# Mutations in a nanobody designed against a bacterial 4Fe-4S ferredoxin-type protein

The starting design was a 120-residue nanobody, numbered here sequentially along its chain, directed at a bacterial protein containing a 4Fe-4S ferredoxin-type domain.

Target: MAEEEQVLTVGDLDLSFCDELAAQPGGEHIRRCFACGTCAAGCPITEVDPNYNPRKIIRQVLFGLRQEVLSSPLIWYCLVCYRCYARCPQKVNFTDVMRALRYLAVKGRYASSDTLKRLEELDRFTQVLRHDLVEYGFTKRAELLEAFRGKVEERLGNLKP

Starting design: QVQLQESGGGLVQAGGSLRLSCAASGSDLSIKDADWDRQAPGKQRELVATILDDNLTVYADSVKGRFTISRDNAKNTVYLQMNSLKPEDTAVYYCNAEIEDSDGYSRDYWGQGTQVTVSS

In silico complex, binder last:
């Protein structure tokens, strides 16, 4: 079976992407990373989706994989919870790196300018759902489950098929 | 559950070769991205070689043409073939890998390091 191999050295990498990110507020410390994985180990999104890996995203930036990073939905999954930020021994500040990556993705037209607004709307929606499920857990009122279902169905009805 | 075990380090004369192995223990594993890093005394840890899930490989400029990283998922092992070794290659070599288990969970794993010493 033929296998396509692509071989690069660090000197062959397109450093313009890493420099572009490092020039953004929040991206300044990206090169401090030594790939220890502490960020991924504590990331709640990684726990839900093993394909989301902060260490891997950082590595892709350092390798200059601009198209792959900025066009990926992965940069939009982050909860902006700051766990990785607080735990990084090199203080890469990955939550701020993520904000800078999202800015570059919009600037480079990999995502629409509305994407951040839609994420804020999603965050509010999920906060309401979480609140309602916690309330149900303590009260066991069946109407909360029906209201929960109705809110989810309304949200799904607003999405294109 | 999953453990990485490095082997193949040791003392070698300049110009010689070594092959490092990094074996993952466990069943139904898939090694995705993997790296070899190294750290010499008094120096910062540096990337030596990376192999990504799509087989893109990246090498430090200092090892270009001399080192080859490869992955054999049939054996759950990542290799670093080191040829034309130089005294400046002396370091502790570390393997790390992103490994997906049969349940679809990917996690990062690290080896403990293996010493490579190249005498002149």
């Amino acid at each position: 079976m033929a296998e396509e191999e692509q071989v690069l050295t660090v000197g062959d990498l397109d450093l313009s992407f890493c420099d572009e990110l490092a020039a953004q507020p929040g991206g300044e410390h990206i090169r401090r990373c030594f790939a220890c994985g502490t960020c991924a180990a504590g990331c709640p999104i990684t726990e839900v989706d093993p394909n989301y890996n902060p260490r891997k995203i950082i590595r892709q930036v350092l390798f200059g994989l601009r198209q792959e990073v900025l066009s990926s939905p992965l940069i939009w999954y982050c909860l902006v919870c700051y766990r990785c930020y607080a735990r990084c021994p090199q203080k890469v500040n990955f939550t701020d790196v993520m904000r800078a990556l999202r800015y570059l993705a919009v600037k480079g037209r990999y995502a629409s300018s509305d994407t951040l607004k839609r994420l804020e709307e999603l965050d509010r929606f999920t906060q309401v759902l979480r609140h309602d499920l916690v309330e149900y857990g303590f009260t066991k009122r069946a109407e909360l489950l029906e209201a929960f279902r109705g809110k989810v169905e309304e949200r799904l009805g607003n999405l294109k098929p | 559950q999953v453990q990485l075990q490095e082997s193949g380090g040791g003392l070698v004369q300049a110009g010689g070769s070594l092959r490092l192995s990094c074996a993952a223990s466990g069943s139904d594993l898939s090694i995705k991205d993997a790296d070899w890093d190294r750290q010499a005394p008094g120096k910062q840890r540096e990337l030596v070689a990376t192999i990504l899930d799509d087989n893109l490989t990246v090498y430090a400029d200092s090892v270009k043409g001399r080192f080859t990283i490869s992955r054999d998922n049939a054996k759950n092992t990542v290799y670093l073939q080191m040829n034309s070794l130089k005294p400046e290659d002396t370091a502790v070599y570390y393997c790390n890998a992103e490994i997906e288990d049969s349940d679809g969970y990917s996690r990062d794993y690290w080896g403990q390091g293996t010493q490579v010493t190249v005498s002149s």

The binder's CDR2 lay along the target's N-terminal strand, with binder T57 and Y59 making backbone hydrogen bonds to target Q6, L8 and V10. Binder D33, D35, E98 and D108 formed salt bridges to a basic helix bearing target R55, K56 and R59. Binder L47, T50 and V58 rested against target F63.

Every structure and outcome here was computed, and none was measured. Each trial was compared with the working design, the best one up to that point.

## Trial 1: L52E

L52E was predicted to shift binding unfavorably. In CDR2, leucine had only grazed target L65, and the glutamate variant could not be placed reliably on the target. A carboxylate may be poorly suited to this partly nonpolar spot.

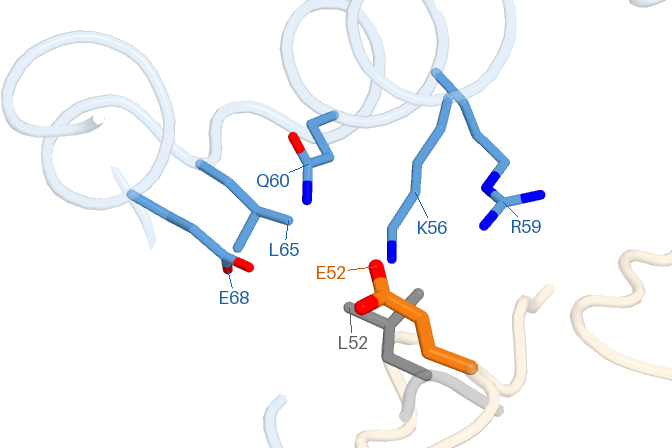
L52E near target K56, R59, Q60, L65 and E68, with the old side chain gray, the new one orange and target residues blue. Only one of the repeated predictions is pictured each time, with dashes for its possible hydrogen bonds; some don't hold up in repeat predictions, and the text doesn't count them.

## Trial 2: D33E

Carrying D33E, the nanobody was probably a stronger binder, and the mutation was kept. This CDR1 position stayed acidic, but its salt bridge to target K56 faded to a marginal contact, while binder V58 gained packing against target V10. These contacts did not clearly explain the gain.

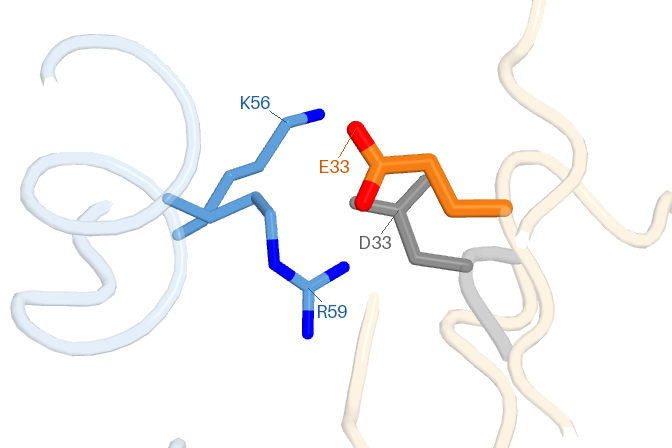
D33E with target K56 and R59.

## Trial 3: L52F

With L52F, the modelled interface was much worse. Leucine now lay against target F63 in the working design, and the phenylalanine variant had no dependable binding mode, leaving the cause unclear.

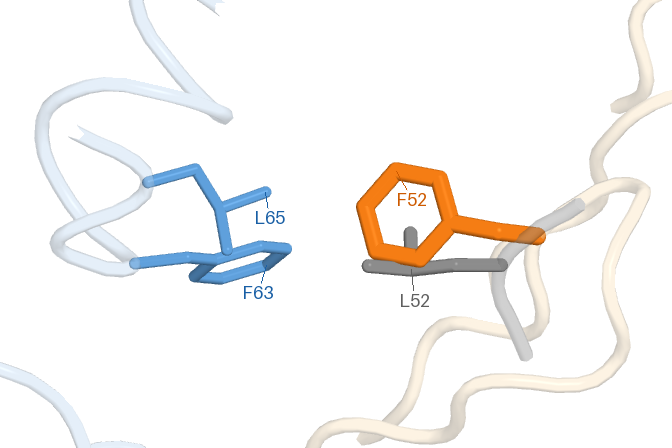
L52F beside target F63 and L65.

## Trial 4: N96H

For N96H, predicted binding improved greatly, and the mutation joined D33E in the working design. At the base of CDR3, asparagine had made no consistent contact, and histidine just brushed target R55. So light a contact did not account for the size of the gain.

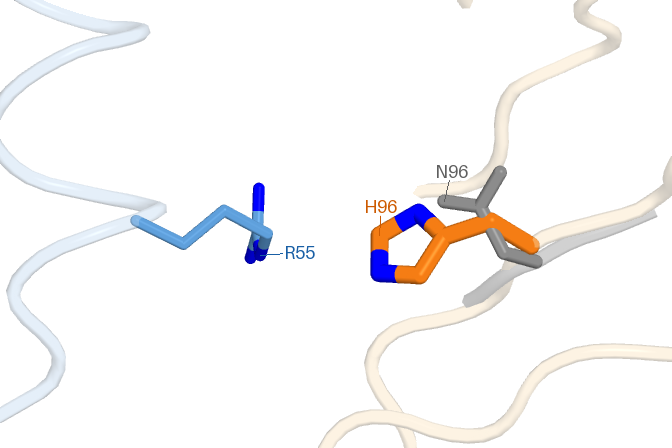
N96H next to target R55.

## Trial 5: L52F

Repeated with N96H present, L52F again gave far poorer predicted recognition. Leucine's packing against target F63 gave way to an uncertain pose, so the histidine had not rescued this mutation.

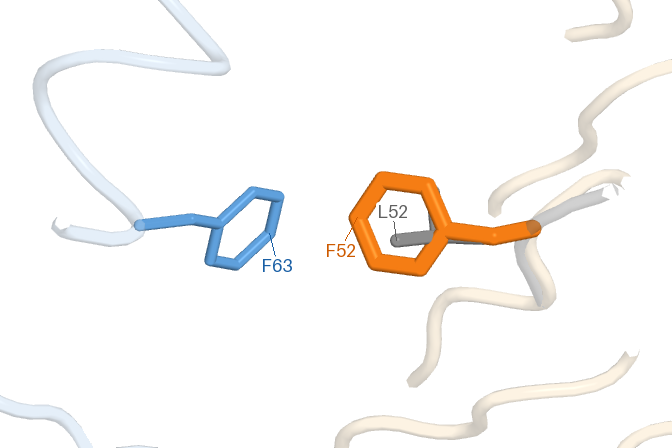
L52F with target F63.

## Trial 6: T50Y

Predicted affinity was essentially unaltered by T50Y, which was not kept. In CDR2, tyrosine retained threonine's contact with target F63, reached target L65 and hydrogen-bonded to target Q60. The pose shifted: binder E33 gained a salt bridge to target R55, but binder L56 lost its packing on target Q6 and L8, and binder T57 lost its backbone bond to Q6. Gains at the helix may have offset losses along the strand.

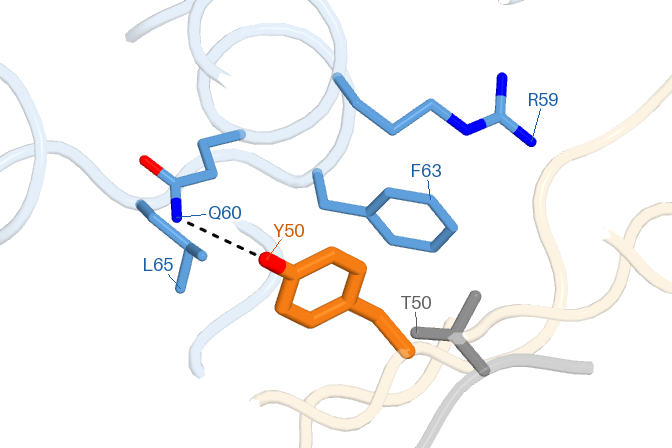
T50Y among target R59, Q60, F63 and L65.

## Trial 7: E33Q

E33Q shifted predicted binding sharply for the worse. Although glutamate had scarcely touched target K56, its neutral counterpart left the complex without a well-defined pose. This suggested that negative charge near the basic helix mattered even without a close ion pair.

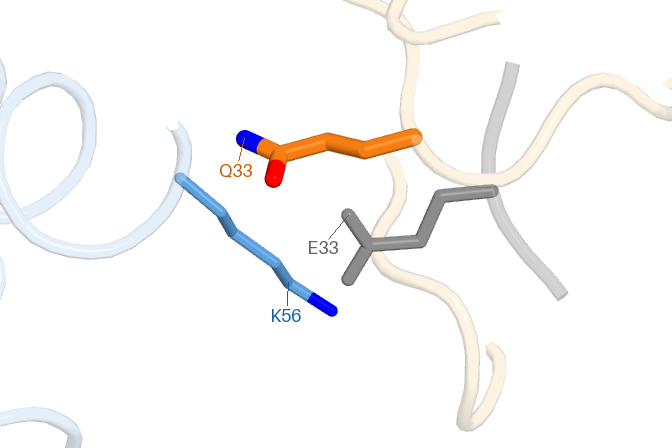
E33Q near target K56.

## Trial 8: D108N

With D108N, the nanobody was probably a much weaker binder. This CDR3 aspartate had hydrogen-bonded to target N53 and both packed and paired with target R55. Asparagine can hydrogen-bond but cannot form a salt bridge, and no reliable pose emerged, which again pointed to charge.

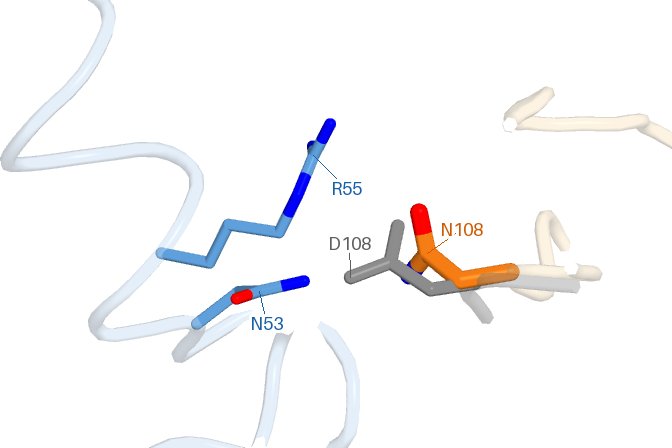
D108N with target N53 and R55.

## Trial 9: T50R

The modelled interface with T50R was far worse. Threonine had sat against target F63, and the arginine variant could not be positioned with confidence. Since tyrosine had been tolerated, positive charge near target R59 was a likelier cause than bulk alone.

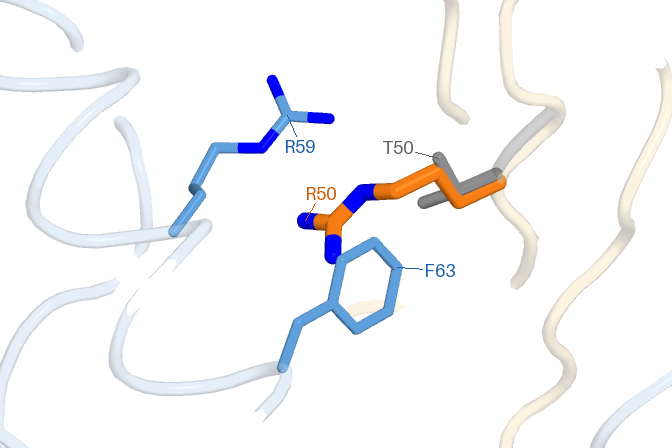
T50R near target R59 and F63.

## Trial 10: Y59K

For Y59K, binding probably persisted about unchanged, and tyrosine was retained. Lysine gave up the ring's packing on target V7 but preserved the backbone hydrogen bonds to target L8 and V10. This CDR2 position appeared to contribute mainly through its backbone.

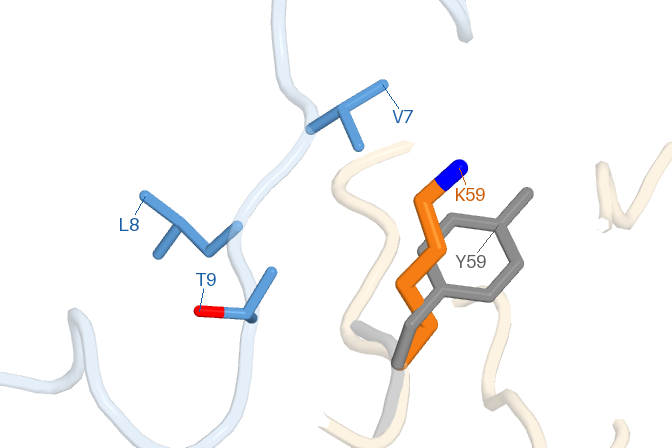
Y59K alongside target V7, L8 and T9.

## Trial 11: E33M/L52I

Predicted recognition was much poorer with E33M/L52I. Binder E33 had lightly touched target K56 and binder L52 had rested on target F63, but the variant found no trustworthy pose. Removing the charge at position 33 could have sufficed, given E33Q, although the two effects were not separated.

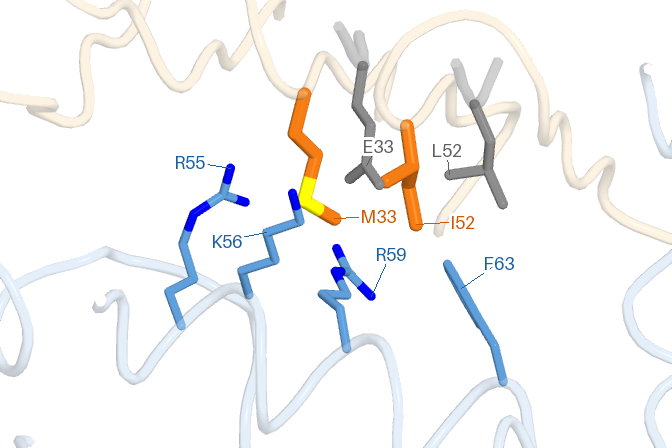
E33M/L52I with target R55, K56, R59 and F63.

## Trial 12: L56E/Y105I

Predicted affinity was severely compromised by L56E/Y105I. Binder L56 in CDR2 had packed against target Q6 and L8, and binder Y105 in CDR3 against target P50. The variant's placement was uncertain. Either a charge at the first site or a missing ring at the second could have been responsible.

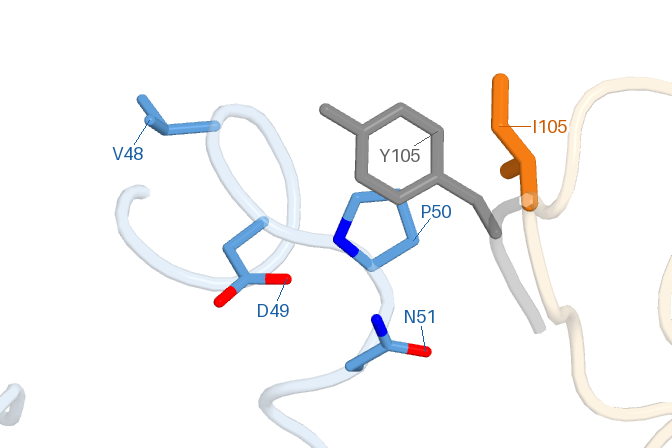
The Y105I mutation of this pair, with target V48, D49, P50 and N51.

## Trial 13: T57D

T57D shifted predicted binding favorably and was carried forward. Aspartate kept threonine's backbone bonds to target Q6 and L8 and added packing on target V7, despite lying near the like-charged target E5. Elsewhere, binder E33 gained salt bridges to target R55 and R59, and binder D53 gained one to target K56. The benefit may therefore have come partly from better seating against the basic helix.

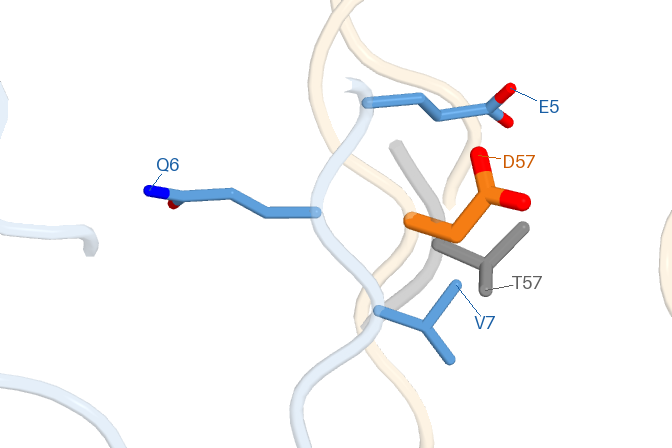
T57D beside target E5, Q6 and V7.

## Trial 14: H96Y

Carrying H96Y, the nanobody was probably a far weaker binder. Tyrosine packed on and hydrogen-bonded to target R55, which histidine had only skimmed. Binder D35 gained a salt bridge to target R55 and binder T50 a hydrogen bond to target R59. However, the salt bridges from binder D108 to target R55 and from binder D53 to target K56 disappeared. The larger ring may have disturbed more valuable pairings than it created.

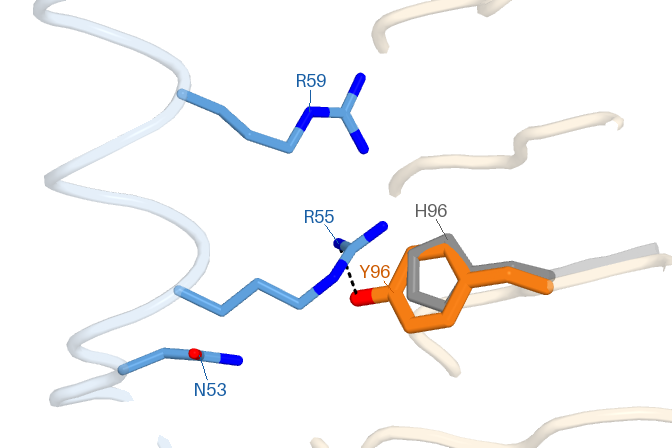
H96Y with target N53, R55 and R59.

## Trial 15: D35Q

With D35Q, the computed interface was much worse. The salt bridge from this CDR1 position to target R59 became a hydrogen bond. Binder H96 gained packing on target R55, but binder D53, D57 and V58 lost contacts with target K56, V7 and F63, respectively. The ion pair seemed to help hold neighboring CDR2 in place.

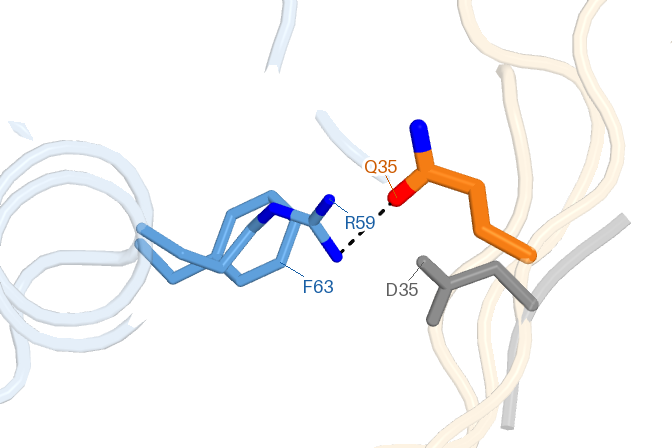
D35Q near target R59 and F63.

## Trial 16: L52F/D53T

For L52F/D53T, predicted binding improved, and both mutations were kept. Where leucine had contacted only target F63, phenylalanine packed against target K56, R59, Q60, F63 and L65. Binder D53 had paired with target K56 while lying near the like-charged target E68, whereas threonine made no persistent contact. Binder L56 lost its packing on target Q6.

L52F alone had twice fared badly, so its effect appeared to depend on context. D53T, the intervening T57D or both may have allowed the ring to settle, but no variant distinguished these possibilities.

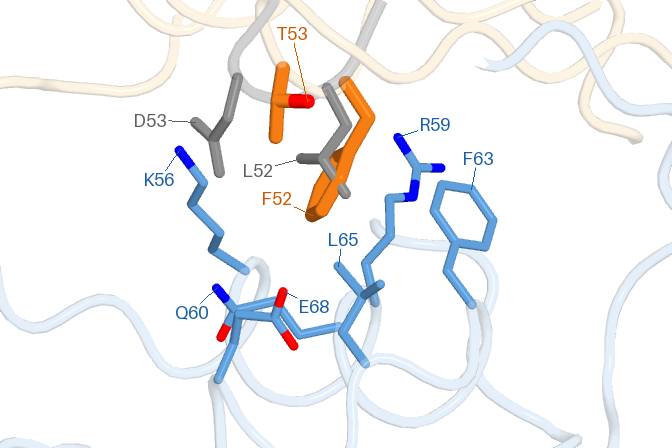
L52F/D53T among target K56, R59, Q60, F63, L65 and E68.

## Trial 17: E98Y/R107K

Predicted recognition was far poorer with E98Y/R107K, both in CDR3. Tyrosine packed on target N53 but gave up glutamate's packing and salt bridge with target K56, and lysine lost arginine's contact with target P50. Binder Y105 and S106 also lost contacts with target D49 and N51, although binder L56 regained target Q6. CDR3's hold appeared to loosen, but neither mutation could be singled out.

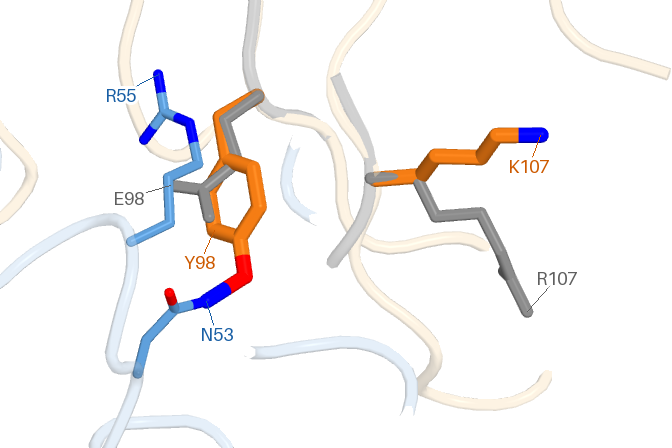
E98Y/R107K with target N53 and R55, the old binder laid onto the new pose.

## Trial 18: E33Q

Predicted affinity was again heavily compromised by E33Q. Glutamate now formed salt bridges to both target R55 and R59, and the glutamine variant had no convincing pose. The intervening mutations had apparently not relieved the need for an acid here.

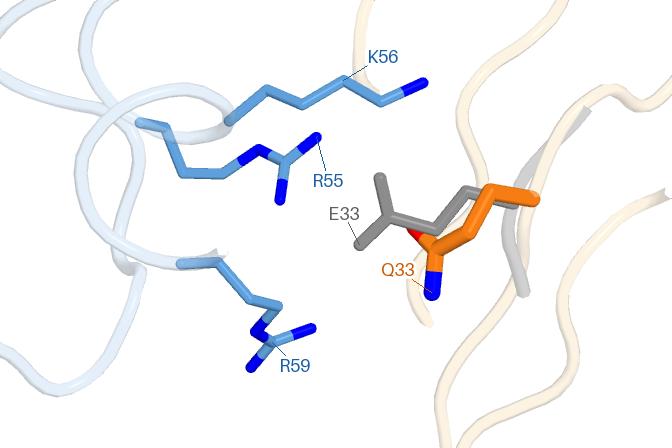
E33Q with target R55, K56 and R59, the variant laid onto the earlier design's pose.

## The best design

The best design carried D33E/L52F/D53T/T57D/N96H. It had a confidently modelled interface and was predicted to bind far better than the starting design.

Final design: QVQLQESGGGLVQAGGSLRLSCAASGSDLSIKEADWDRQAPGKQRELVATIFTDNLDVYADSVKGRFTISRDNAKNTVYLQMNSLKPEDTAVYYCHAEIEDSDGYSRDYWGQGTQVTVSS

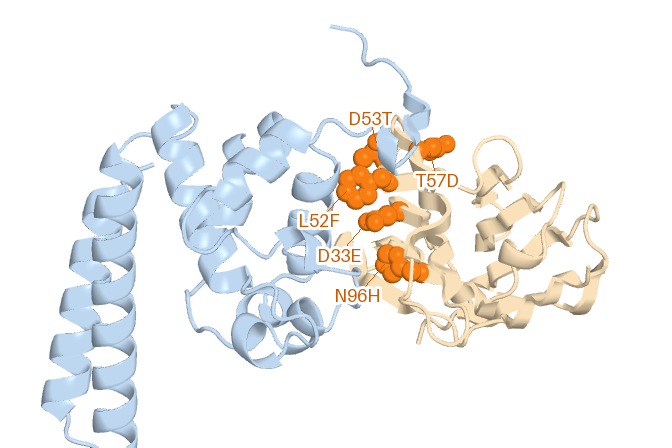
The whole final complex, with the target pale blue, the binder pale orange and side chains that differ from the start as orange spheres.

## What the predictions favored

Above all, the predictions favored acids facing the target's basic helix: binder E33 for target R55 and R59, binder D35 for target R59, and binder D108 for target R55. Neutral amides at these positions were each very costly. Binder E98 paired with target K56, although it was never changed alone. Near target R55, histidine at binder position 96 was preferred to asparagine or tyrosine.

Around target F63, the predictions favored uncharged side chains, namely binder T50, F52, L56 and V58. Arginine at position 50 and glutamate at position 52 were unfavorable, and F52 succeeded only alongside T53 and D57.

Along the target's N-terminal strand, binder positions 57 and 59 held through backbone hydrogen bonds, with aspartate preferred to threonine at 57 and either tyrosine or lysine accepted at 59. Binder Y105, S106 and R107 covered the target loop from D49 to N51, and both double mutants that altered this stretch fared badly. Extra local contacts were not favored when they displaced existing salt bridges or strand pairing.